The target was a DUF600 family protein from Kribbella, possibly a single domain of it.

Target sequence: MSIPDQASLETIGLAMVKGVPEGWAKAVLTVSAVAATMETQLAVEMLDGSVEAGLSIDVEAQMACDDLRDAMYEEGKGTWYNAVFSVTPGDGIEAEFDYDNPPFDGGGTPDLLEDDQRAYPRDAVHLPSWHPSRSE

Starting binder sequence: MIFLDEDEPGEDEEELMKIMRELFKEFKEIIKENGSDDDETYIVLQIFLRIYREFRRLLRRRRR

Predicted structure:
Amino acid sequence: MSIPDQASLETIGLAMVKGVPEGWAKAVLTVSAVAATMETQLAVEMLDGSVEAGLSIDVEAQMACDDLRDAMYEEGKGTWYNAVFSVTPGDGIEAEFDYDNPPFDGGGTPDLLEDDQRAYPRDAVHLPSWHPSRSE
Amino acid sequence: MIFLDEDEPGEDEEELMKIMRELFKEFKEIIKENGSDDDETYIVLQIFLRIYREFRRLLRRRRR
């Protein structure tokens, strides 16, 4: 597992709060990715307790997520399928990366997963049991 | 393979991706200066992003 690049995290964090209305308490970006397919969803929690979910994020931030996923590749270990980024006012961005659970809540097709394995190869020991590229 | 066997890991790929990121910035500025509406702008930038991700994937597979 590699250390995420701070410049990419700053780009993502700034995009997560860009245009967010006053009174926001927390922004959460959920990312799911495999091969050339990526899904991002932004949710903003307001101080009054309301949540606006299903928001999109700027294309620049989506590009930064792809850059980060690529940069975090480690030979034989692959890269993450899912990530969660969080920002609160006055604090920096926090990130959690998930290498083991299927992307898209299991909605990734075998072709996409196999394409991802070709681009970001994992040794068998690091390949999840549900992955279609497991030969045994 | 001539290309893959002689390259440092990731060096040529990173340079090409830097060029793509620079092109994205220039492309976005051109779109903003021409007054495209928000829907057109989003579609164009999403197409660029898809090309960007596909280009990276193909470069990754060629290293193998």

The target site centred on a helix bearing hydrophobic V59 and M63, polar Q62, and acidic E60, D66, D67 and D70, flanked by A35–M38 and R118–P121. The 64-residue minibinder faced it with two helices. All structures and binding outcomes were computed, not measured. Each variant was built from, and compared with, the best design so far (the incumbent).

## Variant 1: R21E

Binder R21 lay against target M63 and formed a salt bridge with D67. The predicted outcome for R21E was a large loss. No reliable pose emerged, plausibly because the reversed charge repelled target D67.

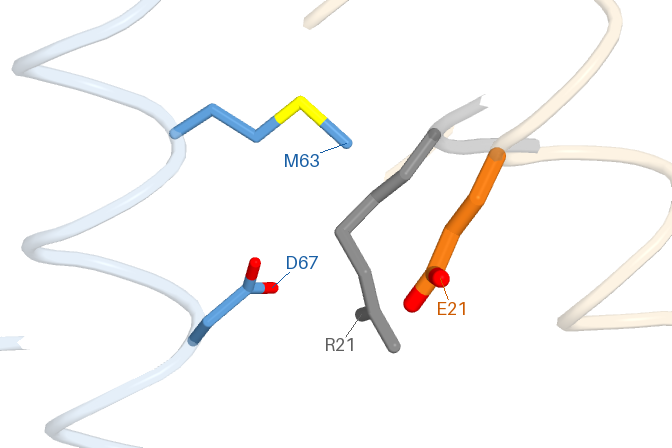
R21E beside target M63 and D67, with the old side chain gray, the new one orange and target residues blue. Each close-up shows one of several predicted models, with close polar atoms joined by dashes; only those that persist from model to model count as bonds in the text.

## Variant 2: F24L+Q46R

Binder F24 covered target V59, E60 and M63, while Q46 hydrogen-bonded to target Q62. Computed binding was sharply down. The placement became uncertain, and either the smaller leucine or the longer, charged arginine could have been responsible.

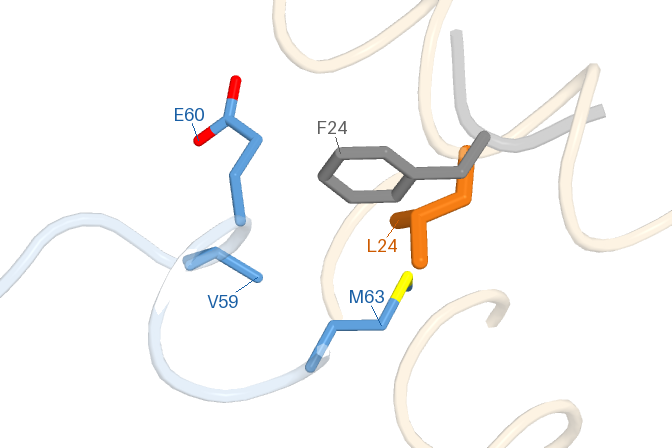
F24L, overlaid on the incumbent's pose, with target V59, E60 and M63.

## Variant 3: Q46A+L49F+Y52K

Binder Q46 bonded to target Q62, L49 touched target V59, Q62 and M63, and Y52 met target M63 and hydrogen-bonded to D67. Modelled binding deteriorated greatly, leaving no dependable pose. Lost hydrogen bonds may have contributed, but the substitutions could not be separated.

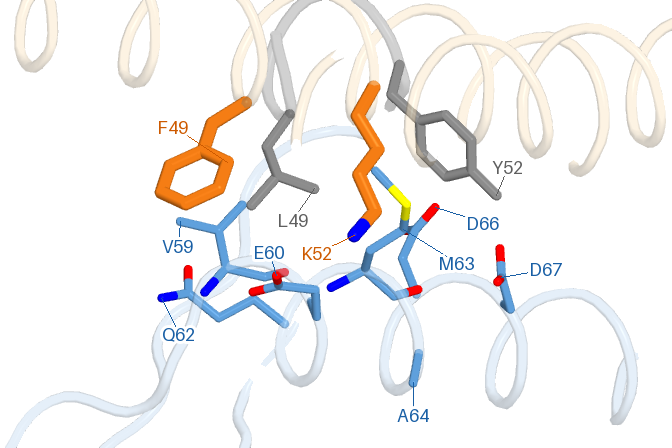
L49F+Y52K, overlaid on the incumbent's pose, with target V59, Q62, M63 and D67.

## Variant 4: R61I+R64N

Binder R61 sat near the like-charged target R118, and R64 touched target P121. The predicted binding outlook was neutral. I61 contacted target R118 and A119, while N64 met Y73 and P121 and bonded to the A119 backbone. Binder Q46 and R53 lost hydrogen bonds, perhaps offsetting these additions.

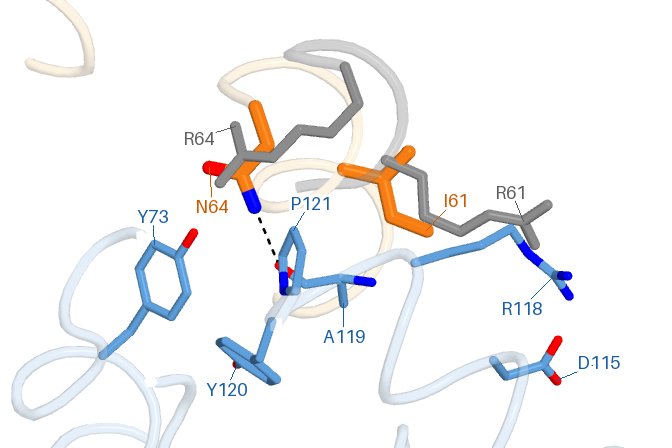
R61I+R64N with target Y73, R118, A119 and P121.

## Variant 5: F24I+R57L

Binder F24 covered target V59, E60 and M63, and R57 touched target A35. The variant brought no predicted gain or loss. I24 missed target E60, while L57 reached both A35 and A36, so opposing effects may have cancelled.

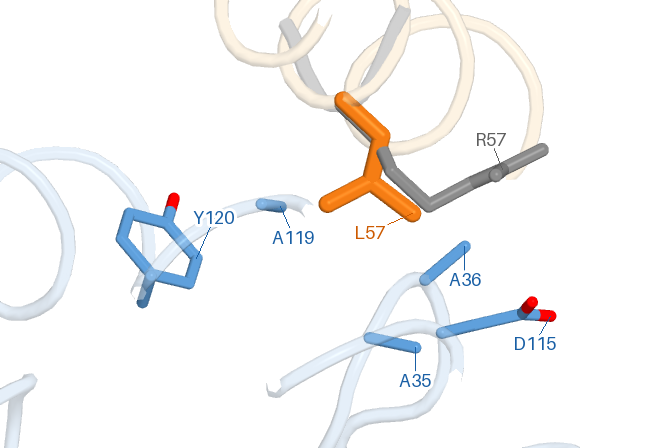
R57L with target A35 and A36.

## Variant 6: R21D+R60F

Binder R21 paired with target D67; R60 paired with target D70 and touched Y73, A119 and Y120. The computed result was a heavy loss, without a settled pose. Removing these salt bridges while adding an acid probably suited the acidic surface poorly.

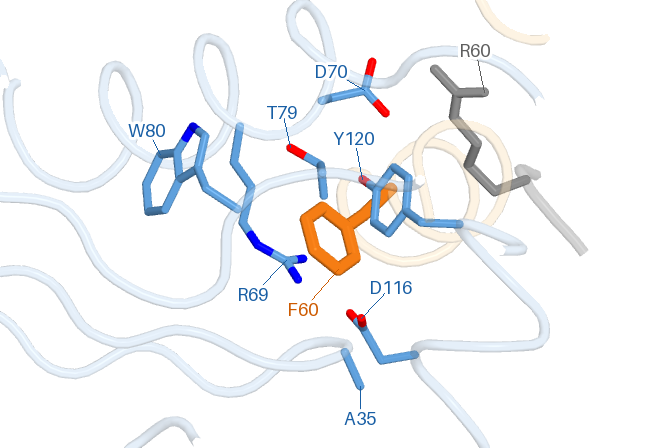
R60F, overlaid on the incumbent's pose, with target D70 and Y120.

## Variant 7: L45I+L49Y

Binder L45 and L49 both touched target V59, with L49 also reaching Q62 and M63. Predicted binding was down, and the pose was unreliable. Isoleucine's branching or burial of the tyrosine hydroxyl might have been unfavorable.

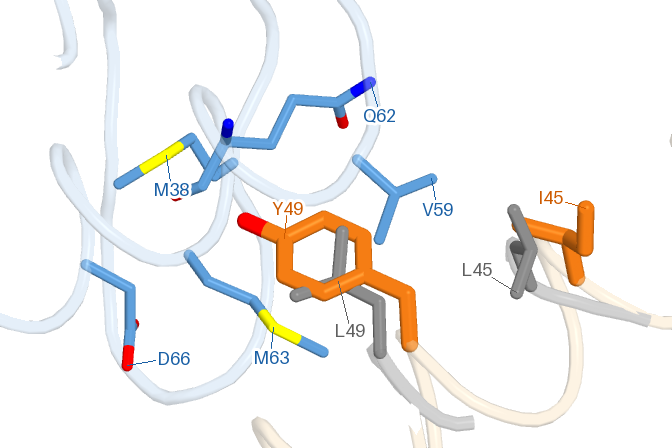
L45I+L49Y with target M38, V59, Q62 and M63.

## Variant 8: L45I+R56Y+R57F

Binder L45 touched target V59, R56 formed salt bridges with target D66, D67 and D70, and R57 met target A35. Modelled binding worsened markedly, with no trustworthy placement. Leaving the aspartate cluster without its arginine was one plausible cause.

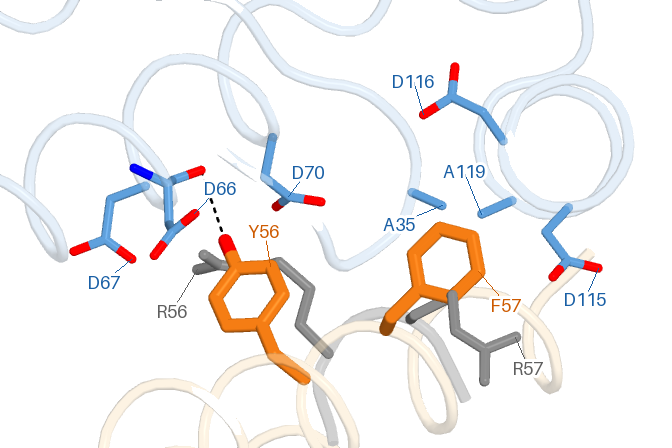
R56Y+R57F with target A35, D66, D67 and D70.

## Variant 9: E13F

Binder E13, in the first helix, made no persistent target contact. The computed outlook for E13F was strongly negative. The model found no convincing pose, and the contacts did not explain why.

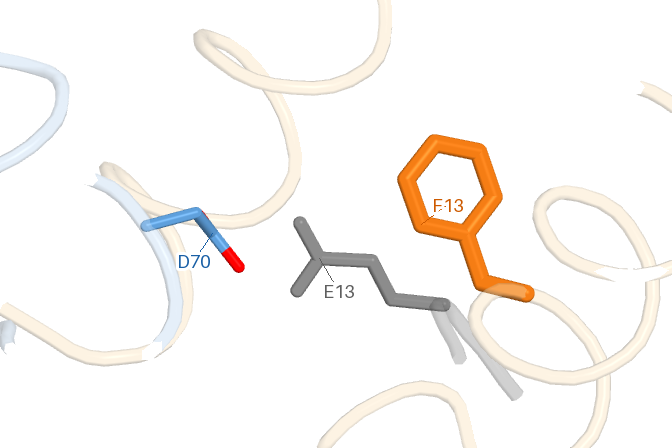
E13F, overlaid on the incumbent's pose, with target D70.

## Variant 10: Q46S+Y52V+R60N

Binder Q46, Y52 and R60 made polar bonds to target Q62, D67 and D70, respectively. The variant was dropped, with far weaker predicted binding and an unresolved pose. The shorter side chains probably could not reach those partners.

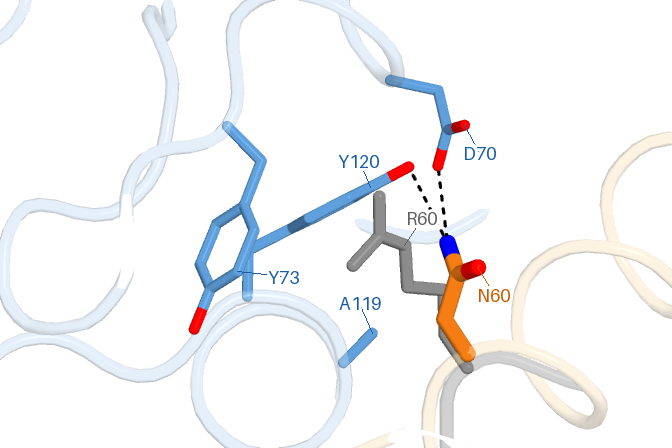
R60N with target D70, Y73, A119 and Y120.

## Variant 11: L49F

Binder L49, in the second helix, rested against target V59, Q62 and M63. The predicted outcome was a large gain, and L49F became the incumbent. F49 kept those contacts and added target M38 and D66, while binder R53 lost touch with M38. The broader ring probably filled this largely hydrophobic patch better, suggesting that variant 3 suffered from its accompanying substitutions.

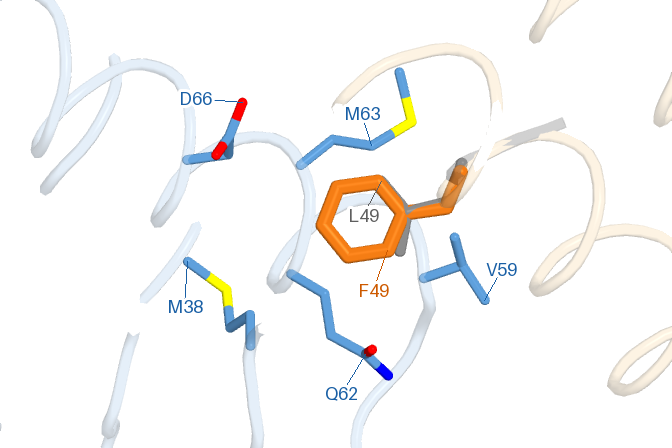
L49F with target M38, V59, Q62, M63 and D66.

## Variant 12: R53S

Binder R53 touched target A36 and D66 and bonded to the A36 backbone. Computed binding was down. S53 still met target A36 and hydrogen-bonded to D66, but binder Q46 and F49 lost contact with target V59. Serine may have been too small to support the surrounding packing.

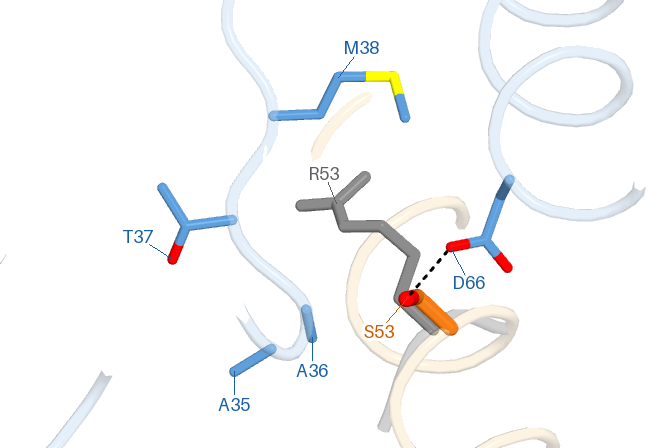
R53S with target A36, T37, M38 and D66.

## Variant 13: R56Q+R63Q

Binder R56 engaged target D66, D67 and D70, whereas R63 had no lasting contact. Predicted binding deteriorated severely, and no firm pose remained. Neutral glutamine could not form salt bridges, making position 56 the likelier cause.

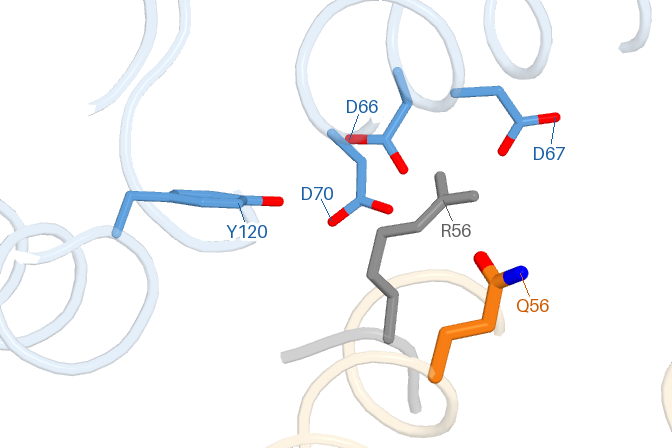
R56Q with target D66, D67 and D70.

## Variant 14: E54F+R56L

Binder E54 touched target A36, and R56 paired with the target's aspartate cluster. The modelled outlook was strongly negative, with an uncertain placement. Leucine offered the acids no countercharge, although E54F may also have contributed.

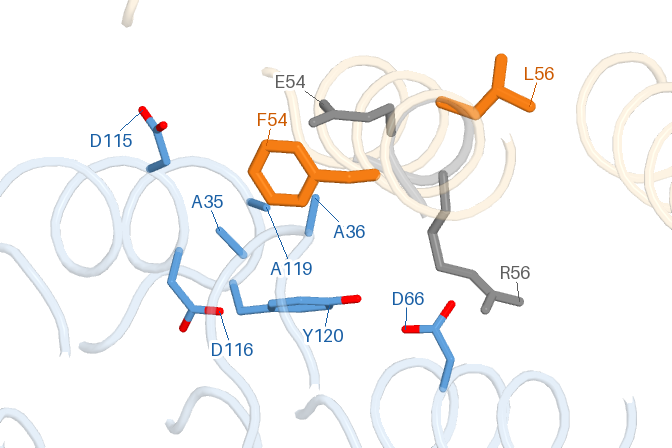
E54F+R56L with target A35, A36 and D66.

## Variant 15: F24T+R63K

Binder F24 spanned target V59, E60 and M63, while R63 made no regular contact. The variant was set aside, with weaker predicted binding. K63 remained unengaged, T24 missed target E60, and binder Y42 and Q46 lost target V59. The smaller threonine probably loosened this end of the interface.

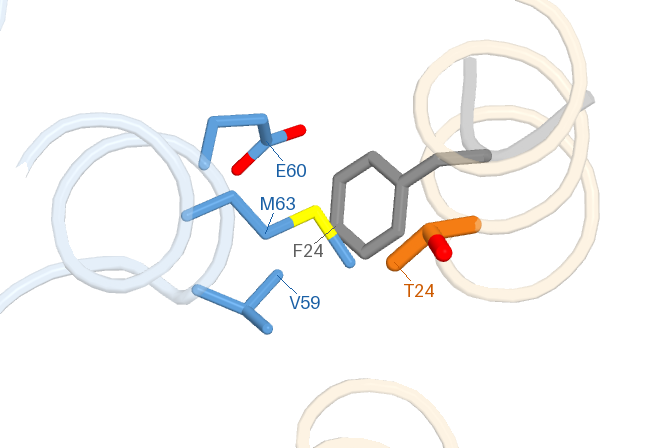
F24T with target V59, E60 and M63.

## Variant 16: R21Y+R56Q

Binder R21 and R56 both formed salt bridges with target D67, and R56 also with D66 and D70. The computed outcome was a large loss, without a reliable pose. Removing both charges likely left the acids poorly compensated.

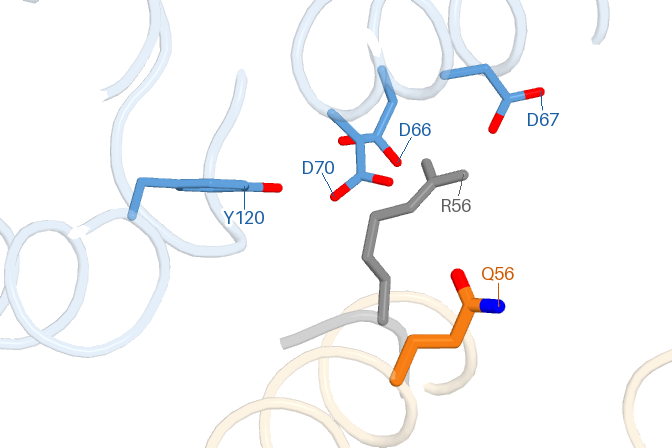
R56Q with target D66, D67, D70 and Y120.

## Variant 17: R53L+R61I

Binder R53 contacted target A36 and D66, and R61 lay close to target R118. Predicted binding was up, and this variant became the incumbent. L53 gave up the backbone hydrogen bond but added target T37, while I61 rested against target R118 and A119. Nonpolar packing and relief of charge repulsion may both have helped, though R61I had brought no net gain in variant 4.

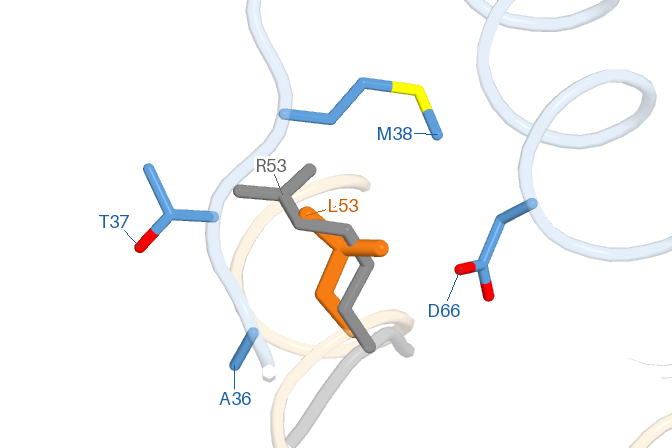
R53L with target A36, T37, M38 and D66.

## Variant 18: L53K+R57L+R64N

Binder L53 touched target A36, T37 and D66, R57 met target A35 and A36, and R64 only grazed target Q117, R118 and P121. Modelled binding improved, and all three substitutions were carried forward. K53 retained target A36 and D66, L57 retained A35, and N64 touched P121 and hydrogen-bonded to the R118 and A119 backbone. Those bonds, or a positive charge near target D66, could explain the gain, but no substitution was isolated.

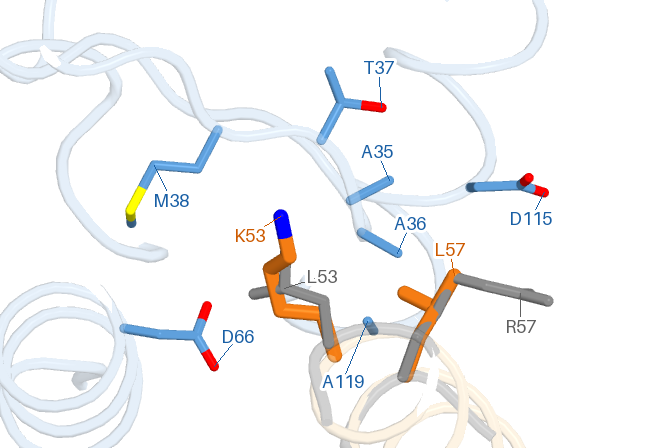
L53K+R57L with target A35, A36, T37 and D66.

## Variant 19: F24I

Binder F24 still covered target V59, E60 and M63. The predicted outlook for F24I was strongly negative. I24 touched only target M63, binder Y42 and Q46 lost target V59, and Y42 lost its hydrogen bond to Q62. The ring apparently supported neighboring contacts here. The neutral result in variant 5 suggested that this cost depended on the surrounding sequence.

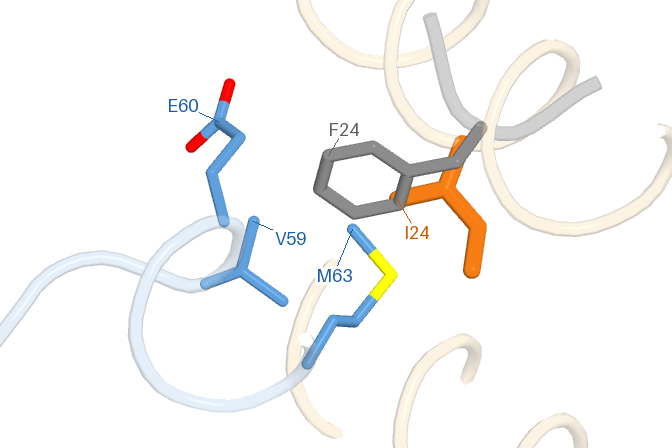
F24I with target V59, E60 and M63.

## Final design and target preferences

Variant 18 was the best design overall, differing from the start by L49F+R53K+R57L+R61I+R64N. Its predicted binding was far better, and its interface was modelled with confidence.

Final binder sequence: MIFLDEDEPGEDEEELMKIMRELFKEFKEIIKENGSDDDETYIVLQIFFRIYKEFRLLLRIRRN

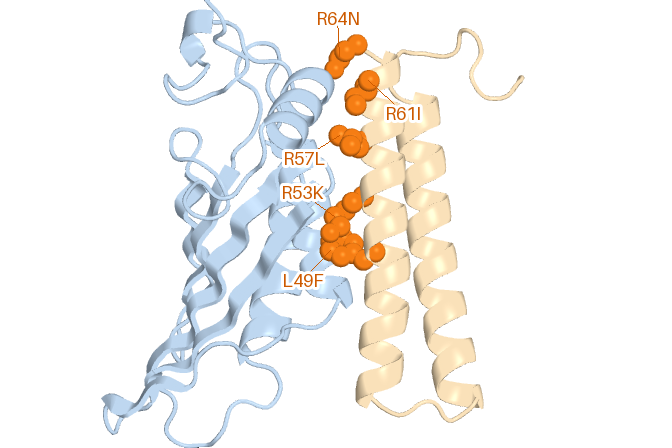
The final complex, with the target pale blue, the binder pale orange and side chains differing from the start as orange spheres.

The predictions favored phenylalanine at binder positions 24 and 49, over the target patch around V59 and M63. Both were supported by single substitutions. Binder Y42, L45, Q46 and Y52 lined this patch, with Y42 and Q46 hydrogen-bonding to target Q62 and Y52 to D67, although their individual contributions were not established.

They also favored arginines at binder positions 21, 56 and 60, facing target D66, D67 and D70. Every variant replacing one fared far worse, though only R21E was tested alone. At the edges, the favored combination placed a sizeable side chain, lysine or leucine, at binder position 53, nonpolar L57 and I61 against target A35 and R118–A119, and N64 within reach of the target backbone.

The predictions argued against acidic or neutral replacements opposite the aspartates, smaller side chains at binder position 24, serine at 53, and phenylalanine at 13, despite that position's lack of steady target contact.